# Reading a Nanobody Interface on an Acyl Dehydratase

## The target and its site

The target is an acyl dehydratase from Bacillales, shown here as a sequence that may be one domain of the full protein. Enzymes of this family remove water from acyl substrates.

Target sequence: MLDTSAIGTKTEWTTVEVEKGSIKAFADALGDDNPLYCDEEYAREKGYPSIVAPPTFPATFHLPKPGLDLELSRTLHGEQEFVYERPIVAGDILHCISELVDVYERDGKRKMTFYVLETRGEDSNGSLVYTGRTTIIYR

The binder is a nanobody, a single antibody domain that contacts its target mainly through three loops, CDR1 to CDR3.

Starting design: EVQLVESGGGLVQAGGSLRLSCVASGITISNHFLAWYRQPPGNERDWVATIIKQFTYYADSVKGRFTVSRDNAKNTLYLQMNSLEPEDTATYYCWDNNSEIWGQGTLVTVSS

This is the structural model for those sequences.
Amino acid sequence: MLDTSAIGTKTEWTTVEVEKGSIKAFADALGDDNPLYCDEEYAREKGYPSIVAPPTFPATFHLPKPGLDLELSRTLHGEQEFVYERPIVAGDILHCISELVDVYERDGKRKMTFYVLETRGEDSNGSLVYTGRTTIIYR
Amino acid sequence: EVQLVESGGGLVQAGGSLRLSCVASGITISNHFLAWYRQPPGNERDWVATIIKQFTYYADSVKGRFTVSRDNAKNTLYLQMNSLEPEDTATYYCWDNNSEIWGQGTLVTVSS
């Protein structure tokens, strides 16, 4: 029987400092040579205060999972989606909190449980910068 | 025709203040990525300030002295410039990243 009692559980807030080196390394790993990700002068000519993180950059954040005590060897990461109010830029200090917003099962060769997490990333003034949605697959 | 028109420039003594305006016509700029740049005499155009929705950013040289803002009802971008220094002398341009349109510029001269 599926246990949904953890829905609504939130993490503690986690502070993420967005560093230039991390942005450049991530862009390089993607093979994306867009100058916005590595050239500060170019970024400033386009109106940004510094280099810009690629849209999937929050996937690199080391964030806690809300109220889940799952065996790591049985977990897989499913879909990730990110929605932005503005781009993330180098020098941002983001305050992130995650919530377990859904739990459901699918039957197949093995029963799989899907945990849907929603992350809210705010700036230091409490303004929303991005929302992330991540699915964890537990087999 | 889509236009950005700057105004409010002029001659001011060091320590003084000016407010620049950039009025948009032919487009609505209410959610646009907008910026101010300046070009000192004989030099390259430099980034000054940016506003994206409610988020604002400033070049280090102007932080604490300049404030960028937007009045959506008037379709206008502003730059409030306080504690002006002779090094702030430049032609100031507004830029709309979304439409990639520049204004024609307004001259600010700060005398010592």

Residues are numbered sequentially along each chain shown. All structures and binding outcomes described here were computed, not measured.

The site combined a helix end, carrying the target's Glu41, Arg44, Glu45 and Lys46, with the adjoining loop of Gly47, Tyr48 and Pro49. Beside these lay a second patch, formed by Glu85, Arg86, Val89, Ser127 and Val129. It therefore offered charge, exposed backbone and nonpolar surface close together.

In the starting model, the binder's Phe33 (CDR1) packed on Gly47 and Tyr48. From CDR2, Thr50 hydrogen-bonded to the backbone of Gly47, Lys53 formed a salt bridge with Glu85, Phe55 covered the second patch, and Tyr57 packed on Pro49 and Arg86 while hydrogen-bonding to Arg86. Two framework residues, Tyr37 and Trp47, contacted the helix end and the loop after it.

## The helix end at Lys46

The Ser30→Lys + Asn97→Gln variant showed much improved predicted binding to the target, and both edits entered the working design. Asn97, in CDR3, had made only marginal contact with the target's Lys46, whereas Gln97 hydrogen-bonded to that residue's backbone. Its longer side chain probably helped it reach. Lys30, in CDR1, had no steady target contact, as was true of Ser30. Nearby, Lys53 gained a hydrogen bond to the backbone of Glu85, and Gln54 settled against Ser127. The edits were not separated, so their shares of the gain are unknown.

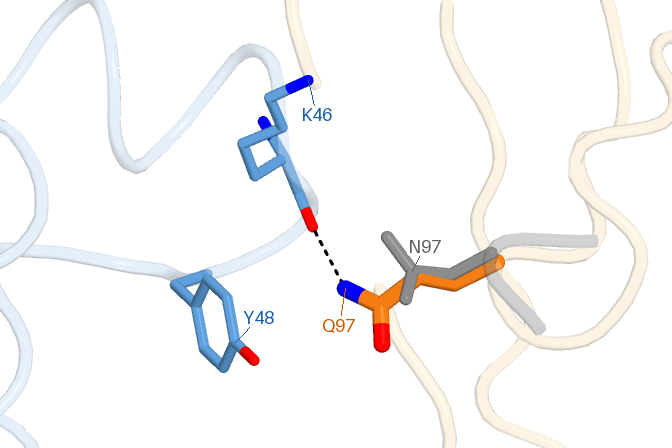
Asn97→Gln near the target's Lys46 and Tyr48, with the old side chain in gray, the new one in orange and the target's residues in blue. These views use one predicted model apiece and draw its polar contacts as dashes; a bond that most other predictions lack is treated as absent in the text.

## The Gly47–Tyr48 loop and the Arg86 patch

Phe33→Trp + Phe55→Tyr in the binder: likely a much poorer binder than the working design, which stayed as it was. Phe33 had packed on the target's Gly47 and Tyr48, and Phe55 on Arg86, Ser127 and Val129. The model gave no dependable placement for the new pair, so the replacement contacts could not be read. Trp33 added bulk and Tyr55 added a polar hydroxyl; either might have disturbed the fit.

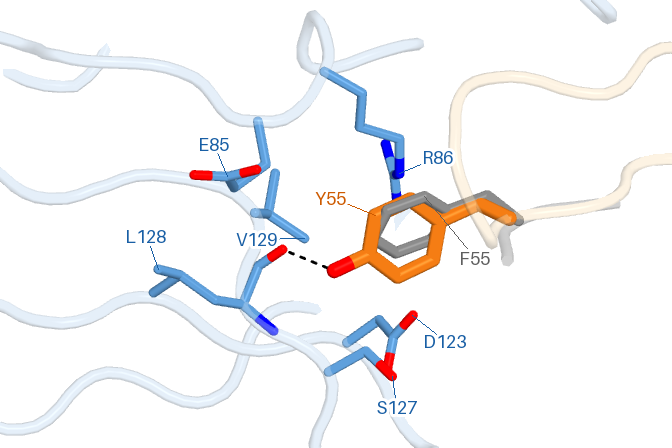
Phe55→Tyr near the target's Glu85, Arg86, Asp123, Ser127, Leu128 and Val129.

Effect on predicted affinity, Phe33→Trp + Phe55→Leu: strongly detrimental. The working design was kept. The same two packing positions were altered, this time with an aliphatic side chain at 55, and again the binding pose was too uncertain to interpret. Trp33 was common to this pair and the previous one, but neither tested it alone, so the fault could not be assigned.

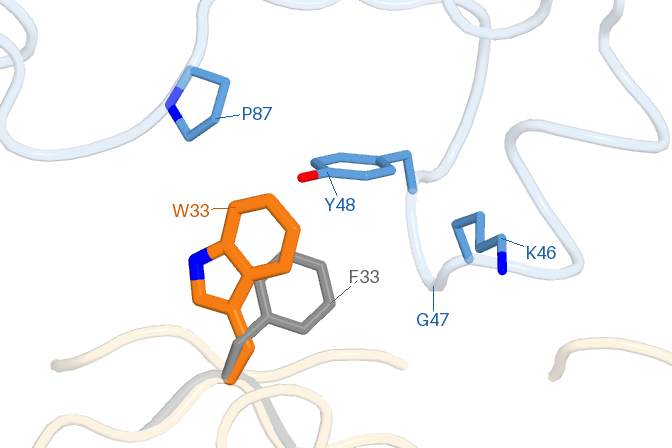
Phe33→Trp, laid onto the earlier design's pose, near the target's Lys46, Gly47, Tyr48 and Pro87.

The complex between the target and the Phe33→Leu + Tyr57→Ile variant was predicted to bind far less tightly than the working design, and neither edit was retained. Tyr57 had packed on the target's Pro49, Arg86 and Val89 and hydrogen-bonded to Arg86. Ile57 could not supply that side-chain hydrogen bond and had no aromatic ring, a plausible source of the loss. With no reliable pose, and with Leu33 also present, this remained a suspicion.

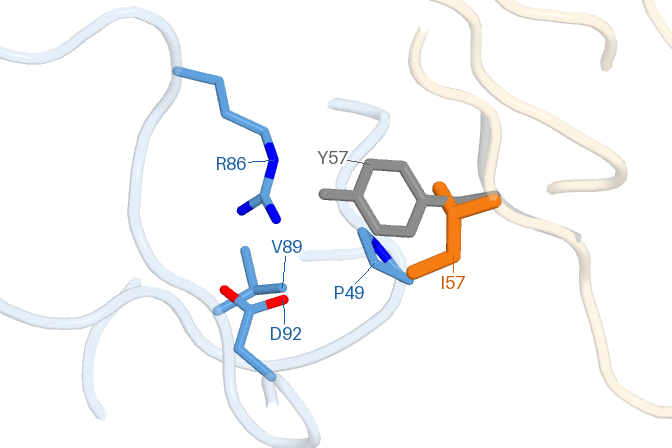
Tyr57→Ile, laid onto the earlier design's pose, near the target's Pro49, Arg86, Val89 and Asp92.

Under Ile52→Val + Phe55→Tyr, predicted affinity for the target went down sharply, and the working design was unchanged. Both positions lie in CDR2 and both had packed on the target's Arg86. Valine is slightly smaller than isoleucine, while tyrosine is more polar than phenylalanine, so nonpolar packing may have suffered. The model did not settle on a pose that could show which change mattered.

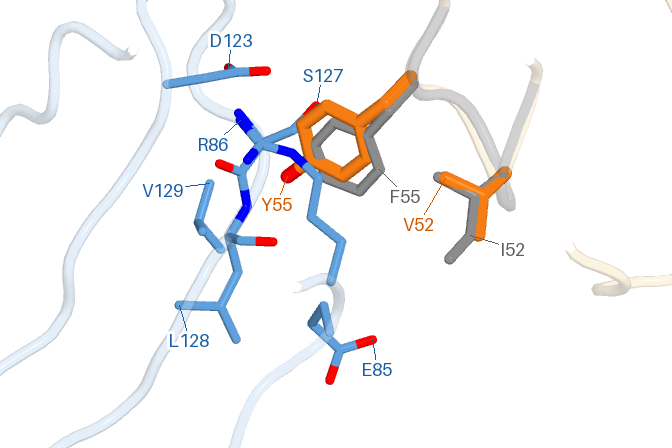
Ile52→Val and Phe55→Tyr, laid onto the earlier design's pose, near the target's Glu85, Arg86, Asp123, Ser127, Leu128 and Val129.

The Phe33→Ser variant showed much reduced predicted binding to the target and was set aside. Here a single edit could be judged. Phe33 had packed on the target's Gly47 and Tyr48; Ser33 held no steady contact. Being small and polar, it probably left that nonpolar packing unfilled. Thr50 began to pack on Gly47, but Lys53 lost its hydrogen bond to the backbone of Glu85 and Gln54 lost its contact with Ser127.

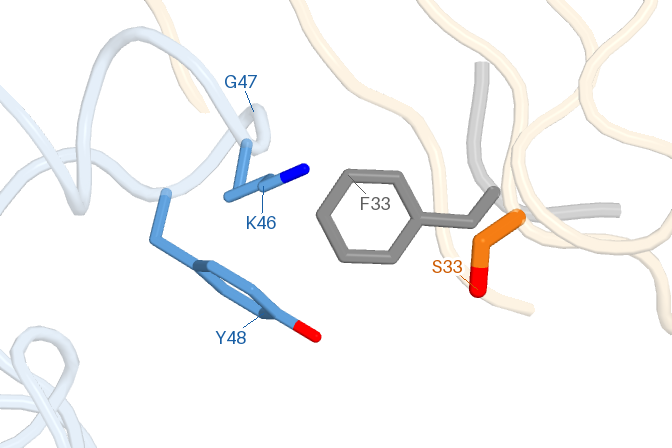
Phe33→Ser near the target's Lys46, Gly47 and Tyr48.

Thr50→Gln + Tyr57→Val in the binder: likely a much poorer binder than the working design, which again stood. Thr50 had hydrogen-bonded to the backbone of the target's Gly47, and Tyr57 had both packed on and hydrogen-bonded to Arg86. Gln50 was longer, and Val57 was smaller and lacked the ring and hydroxyl, so either edit could have cost contacts. The uncertain pose left their effects entangled.

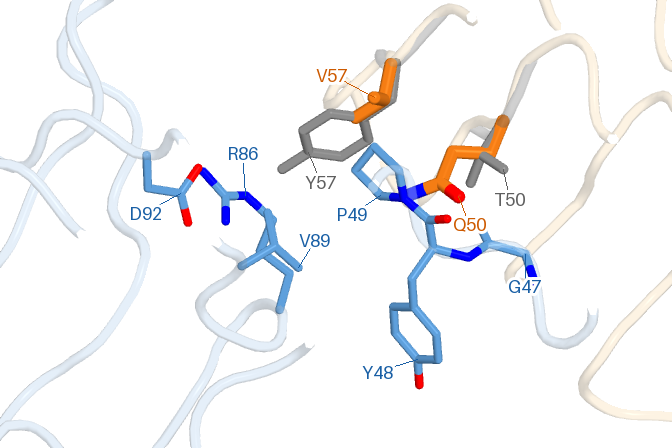
Thr50→Gln and Tyr57→Val, laid onto the earlier design's pose, near the target's Gly47, Tyr48, Pro49, Arg86, Val89 and Asp92.

Effect on predicted affinity, Gln54→Tyr + Gln97→Trp: strongly detrimental, so neither was carried forward. Gln54 had packed on the target's Ser127, and Gln97 had hydrogen-bonded to the backbone of Lys46. Both replacements were bulky and aromatic. Trp97 lacked the amide that had served at this polar spot, which may have contributed, but no trustworthy pose was available to confirm it.

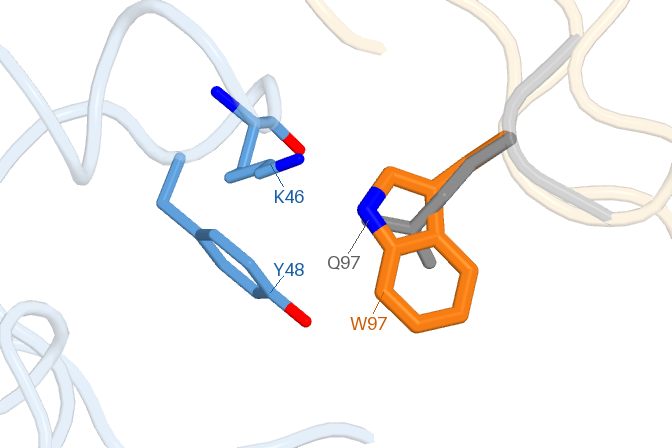
Gln97→Trp, laid onto the earlier design's pose, near the target's Lys46 and Tyr48.

## Residues 33 and 57 around Tyr48

The complex between the target and the Phe33→Leu variant was predicted to bind more tightly than the working design, and Leu33 was adopted. Leu33 packed on the target's Gly47 and Tyr48, just as Phe33 had. A nonpolar side chain thus seemed to suffice here without an aromatic ring. Around it, Thr50 also packed on Gly47, Gln97 gained a hydrogen bond to Tyr48, and the binder's Glu100 formed a salt bridge with Lys46. Trp47 gave up its packing on Gly47. The result also made Leu33 a less likely culprit in the earlier pair with Ile57.

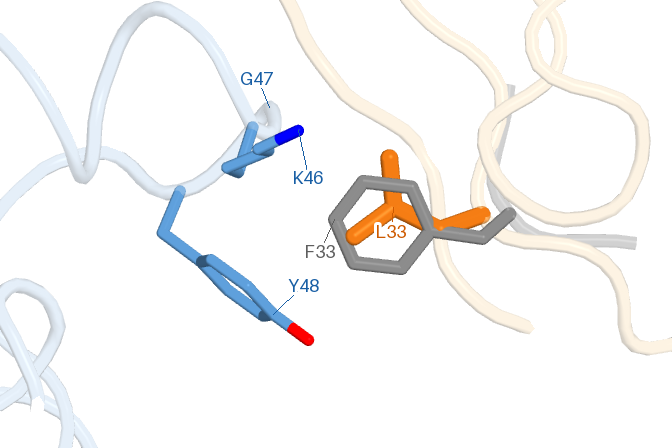
Phe33→Leu near the target's Lys46, Gly47 and Tyr48.

Under Tyr57→Trp + Ser99→Thr, predicted affinity for the target went up, and both edits joined the working design. Tyr57 had packed on the target's Pro49 and Arg86 and hydrogen-bonded to Arg86. Trp57 gave up that hydrogen bond but packed on Tyr48, Pro49, Arg86 and Val89. Its larger aromatic surface probably more than made up for the loss. Position 99, in CDR3, had no steady target contact before or after, although the pair was never split to test it.

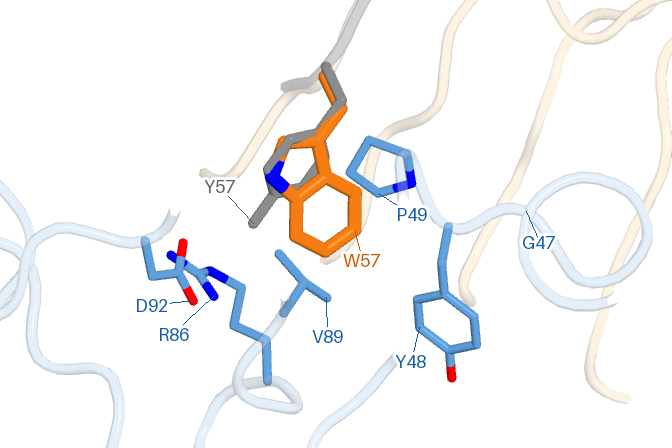
Tyr57→Trp near the target's Gly47, Tyr48, Pro49, Arg86, Val89 and Asp92.

## Position 55 and its neighbors

The Leu33→Tyr + Phe55→Ile variant showed much reduced predicted binding to the target, and the working design was retained. Leu33 had packed on the target's Gly47 and Tyr48, while Phe55 had covered Glu85, Arg86, Ser127 and Val129. Tyr33 brought a larger, more polar side chain and Ile55 removed an aromatic one. Either could have hurt, and the poorly defined pose did not distinguish them.

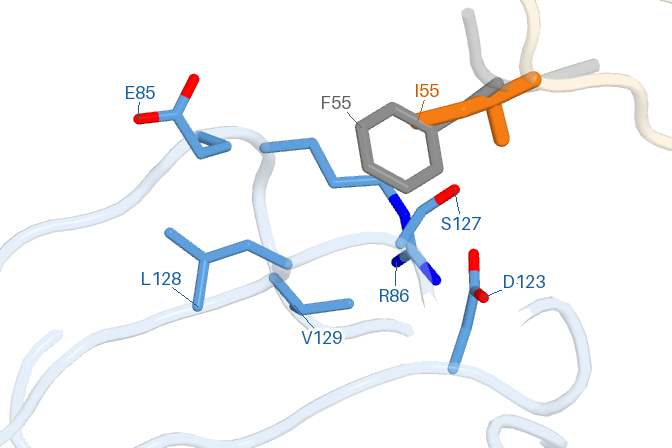
Phe55→Ile near the target's Glu85, Arg86, Asp123, Ser127, Leu128 and Val129.

Phe55→Gln in the binder: likely a poorer binder than the working design, so Phe55 stayed. Gln55 hydrogen-bonded to and packed on the target's Arg86, but the packing on Glu85, Ser127 and Val129 was gone. Gln54 gained a hydrogen bond to Ser127, while Lys53 lost its hydrogen bond to the backbone of Glu85. The new polar contacts apparently did not repay the loss of broad aromatic packing.

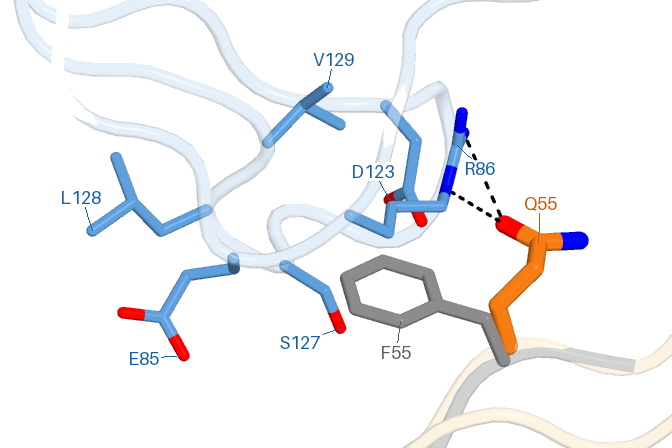
Phe55→Gln near the target's Glu85, Arg86, Asp123, Ser127, Leu128 and Val129.

Effect on predicted affinity, Phe55→Asn: detrimental. The edit was dropped. Asn55, shorter still, also hydrogen-bonded to and packed on the target's Arg86 while losing Phe55's other contacts. Lys53 again lost its hydrogen bond to the backbone of Glu85. A small polar side chain probably covered too little of this patch.

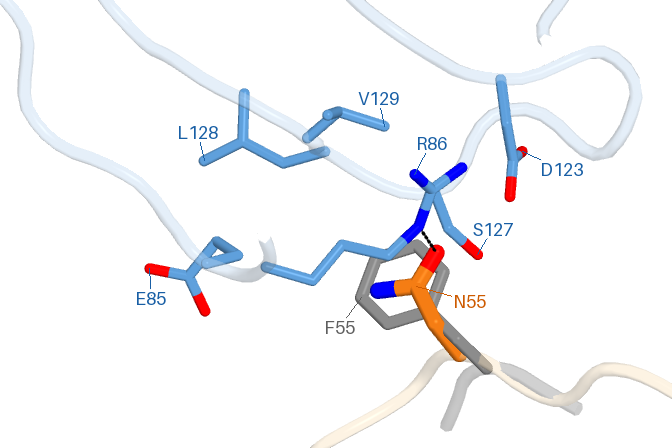
Phe55→Asn near the target's Glu85, Arg86, Asp123, Ser127, Leu128 and Val129.

The complex between the target and the Thr28→Ile + Asn98→Glu variant was predicted to bind about as tightly as the working design, which was left unaltered. Position 28 lies in CDR1 and position 98 in CDR3. Neither the old nor the new side chains had steady target contact, which fits the lack of a clear effect.

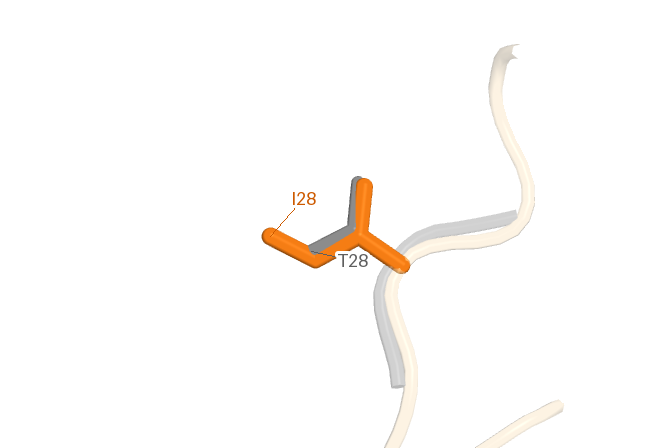
Thr28→Ile, with no target residue close enough to be drawn.

Under Phe55→Pro, predicted affinity for the target went down sharply, and the edit was rejected. Pro55 kept none of Phe55's steady contacts, probably because its smaller, non-aromatic side chain could not cover the patch. Losses also appeared farther away: Tyr37 no longer hydrogen-bonded to the backbone of the target's Glu45 and Gly47, and Trp47 no longer packed on Arg44.

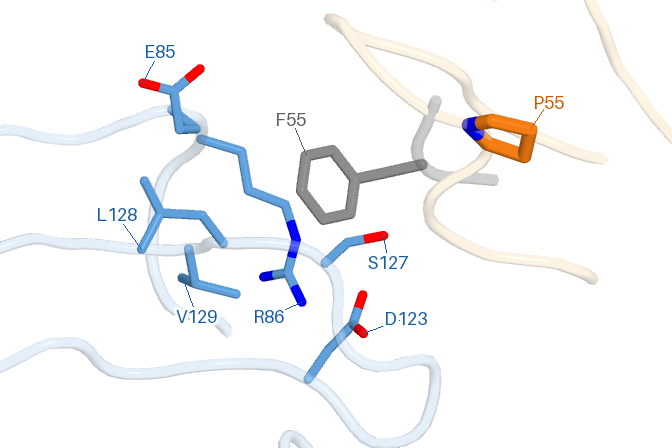
Phe55→Pro near the target's Glu85, Arg86, Asp123, Ser127, Leu128 and Val129.

The Thr50→Ala + Phe55→Leu variant showed much reduced predicted binding to the target, leaving the working design in place. Thr50 had hydrogen-bonded to the backbone of the target's Gly47 and packed on it; alanine has no hydroxyl with which to keep that bond. Leu55 replaced an aromatic ring with a smaller aliphatic group. Both changes were plausible causes, but the model offered no firm pose from which to choose.

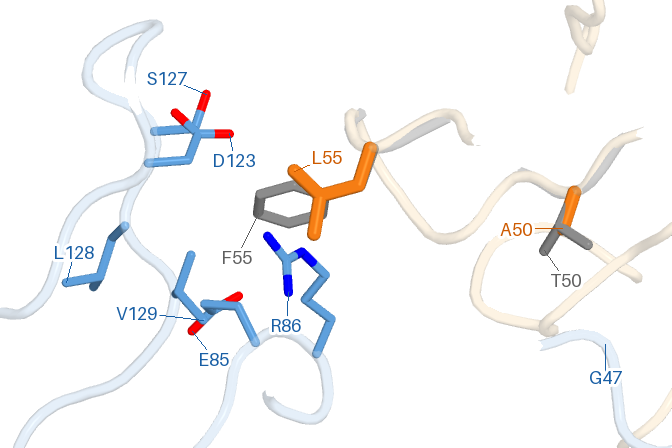
Thr50→Ala and Phe55→Leu, laid onto the earlier design's pose, near the target's Gly47, Glu85, Arg86, Asp123, Ser127, Leu128 and Val129.

Gln54→Thr in the binder: likely on par with the working design, which was not changed. Gln54 had only grazed the target's Ser127, and the shorter Thr54 made no steady contact. So slight a contact probably contributed little.

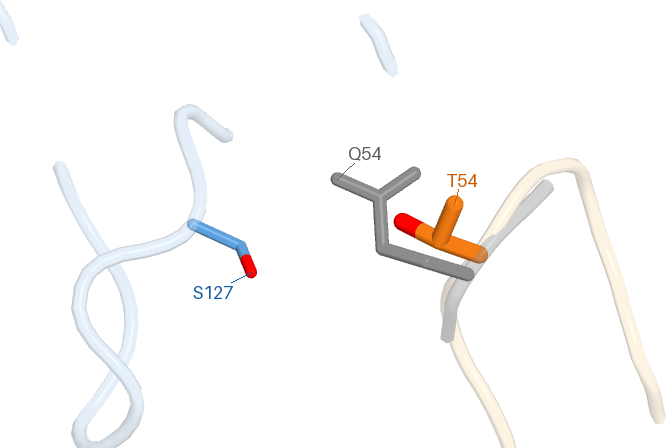
Gln54→Thr near the target's Ser127.

## The final complex

The best design overall combined Ser30→Lys, Phe33→Leu, Tyr57→Trp, Asn97→Gln and Ser99→Thr. It was predicted to bind far better than the starting design, with a confidently modelled interface.

Final design: EVQLVESGGGLVQAGGSLRLSCVASGITIKNHLLAWYRQPPGNERDWVATIIKQFTWYADSVKGRFTVSRDNAKNTLYLQMNSLEPEDTATYYCWDQNTEIWGQGTLVTVSS

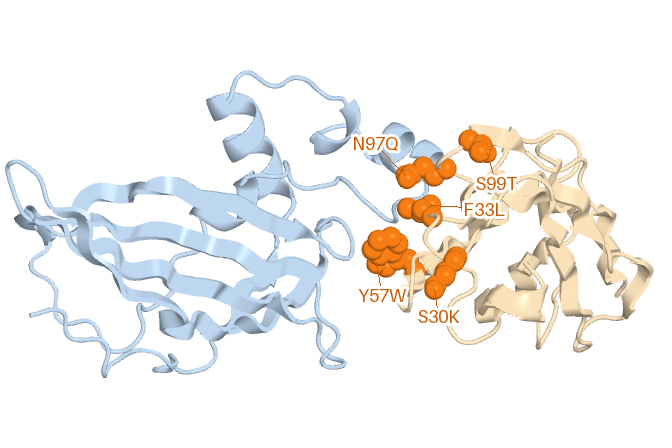
The whole final complex, with the target in pale blue, the binder in pale orange and the side chains that differ from the start shown as orange spheres.

## What this target wants from a binder

The predictions favor a nonpolar side chain of moderate size at position 33, against the target's Gly47 and Tyr48. Leucine did better than phenylalanine, and serine failed alone. Tryptophan and tyrosine appeared only in losing pairs, so doubt about them remains.

At 55, the predictions favor keeping phenylalanine over the patch from Glu85 to Val129. Glutamine, asparagine and proline each did worse alone. Tyrosine, leucine and isoleucine failed only alongside other edits, making them poor bets rather than proven faults. At 57, a large aromatic side chain is favored against Pro49 and Arg86: tryptophan came with a gain, while isoleucine and valine appeared only in losing pairs.

Polar contacts complete the interface. Thr50 suits the backbone of Gly47, though its replacements were never tested alone. Gln97 suits the backbone of Lys46, with the caveat that it arrived together with Lys30. Opposite charges also match, with Lys53 facing Glu85 and Glu100 facing Lys46. These two, like the contacts of Tyr37 and Trp47, were never edited, so their importance is inferred from the modelled contacts alone. The binder's Glu44 sits near the target's Glu41, a pairing of like charges that remains untested.

Positions 28, 54 and 98 tolerated the changes that left binding about the same, although Tyr54 appeared in a losing pair. Overall, the predictions favor preserving the nonpolar and aromatic packing first, then adding polar contacts around it, and they advise against trading that packing for a single new hydrogen bond.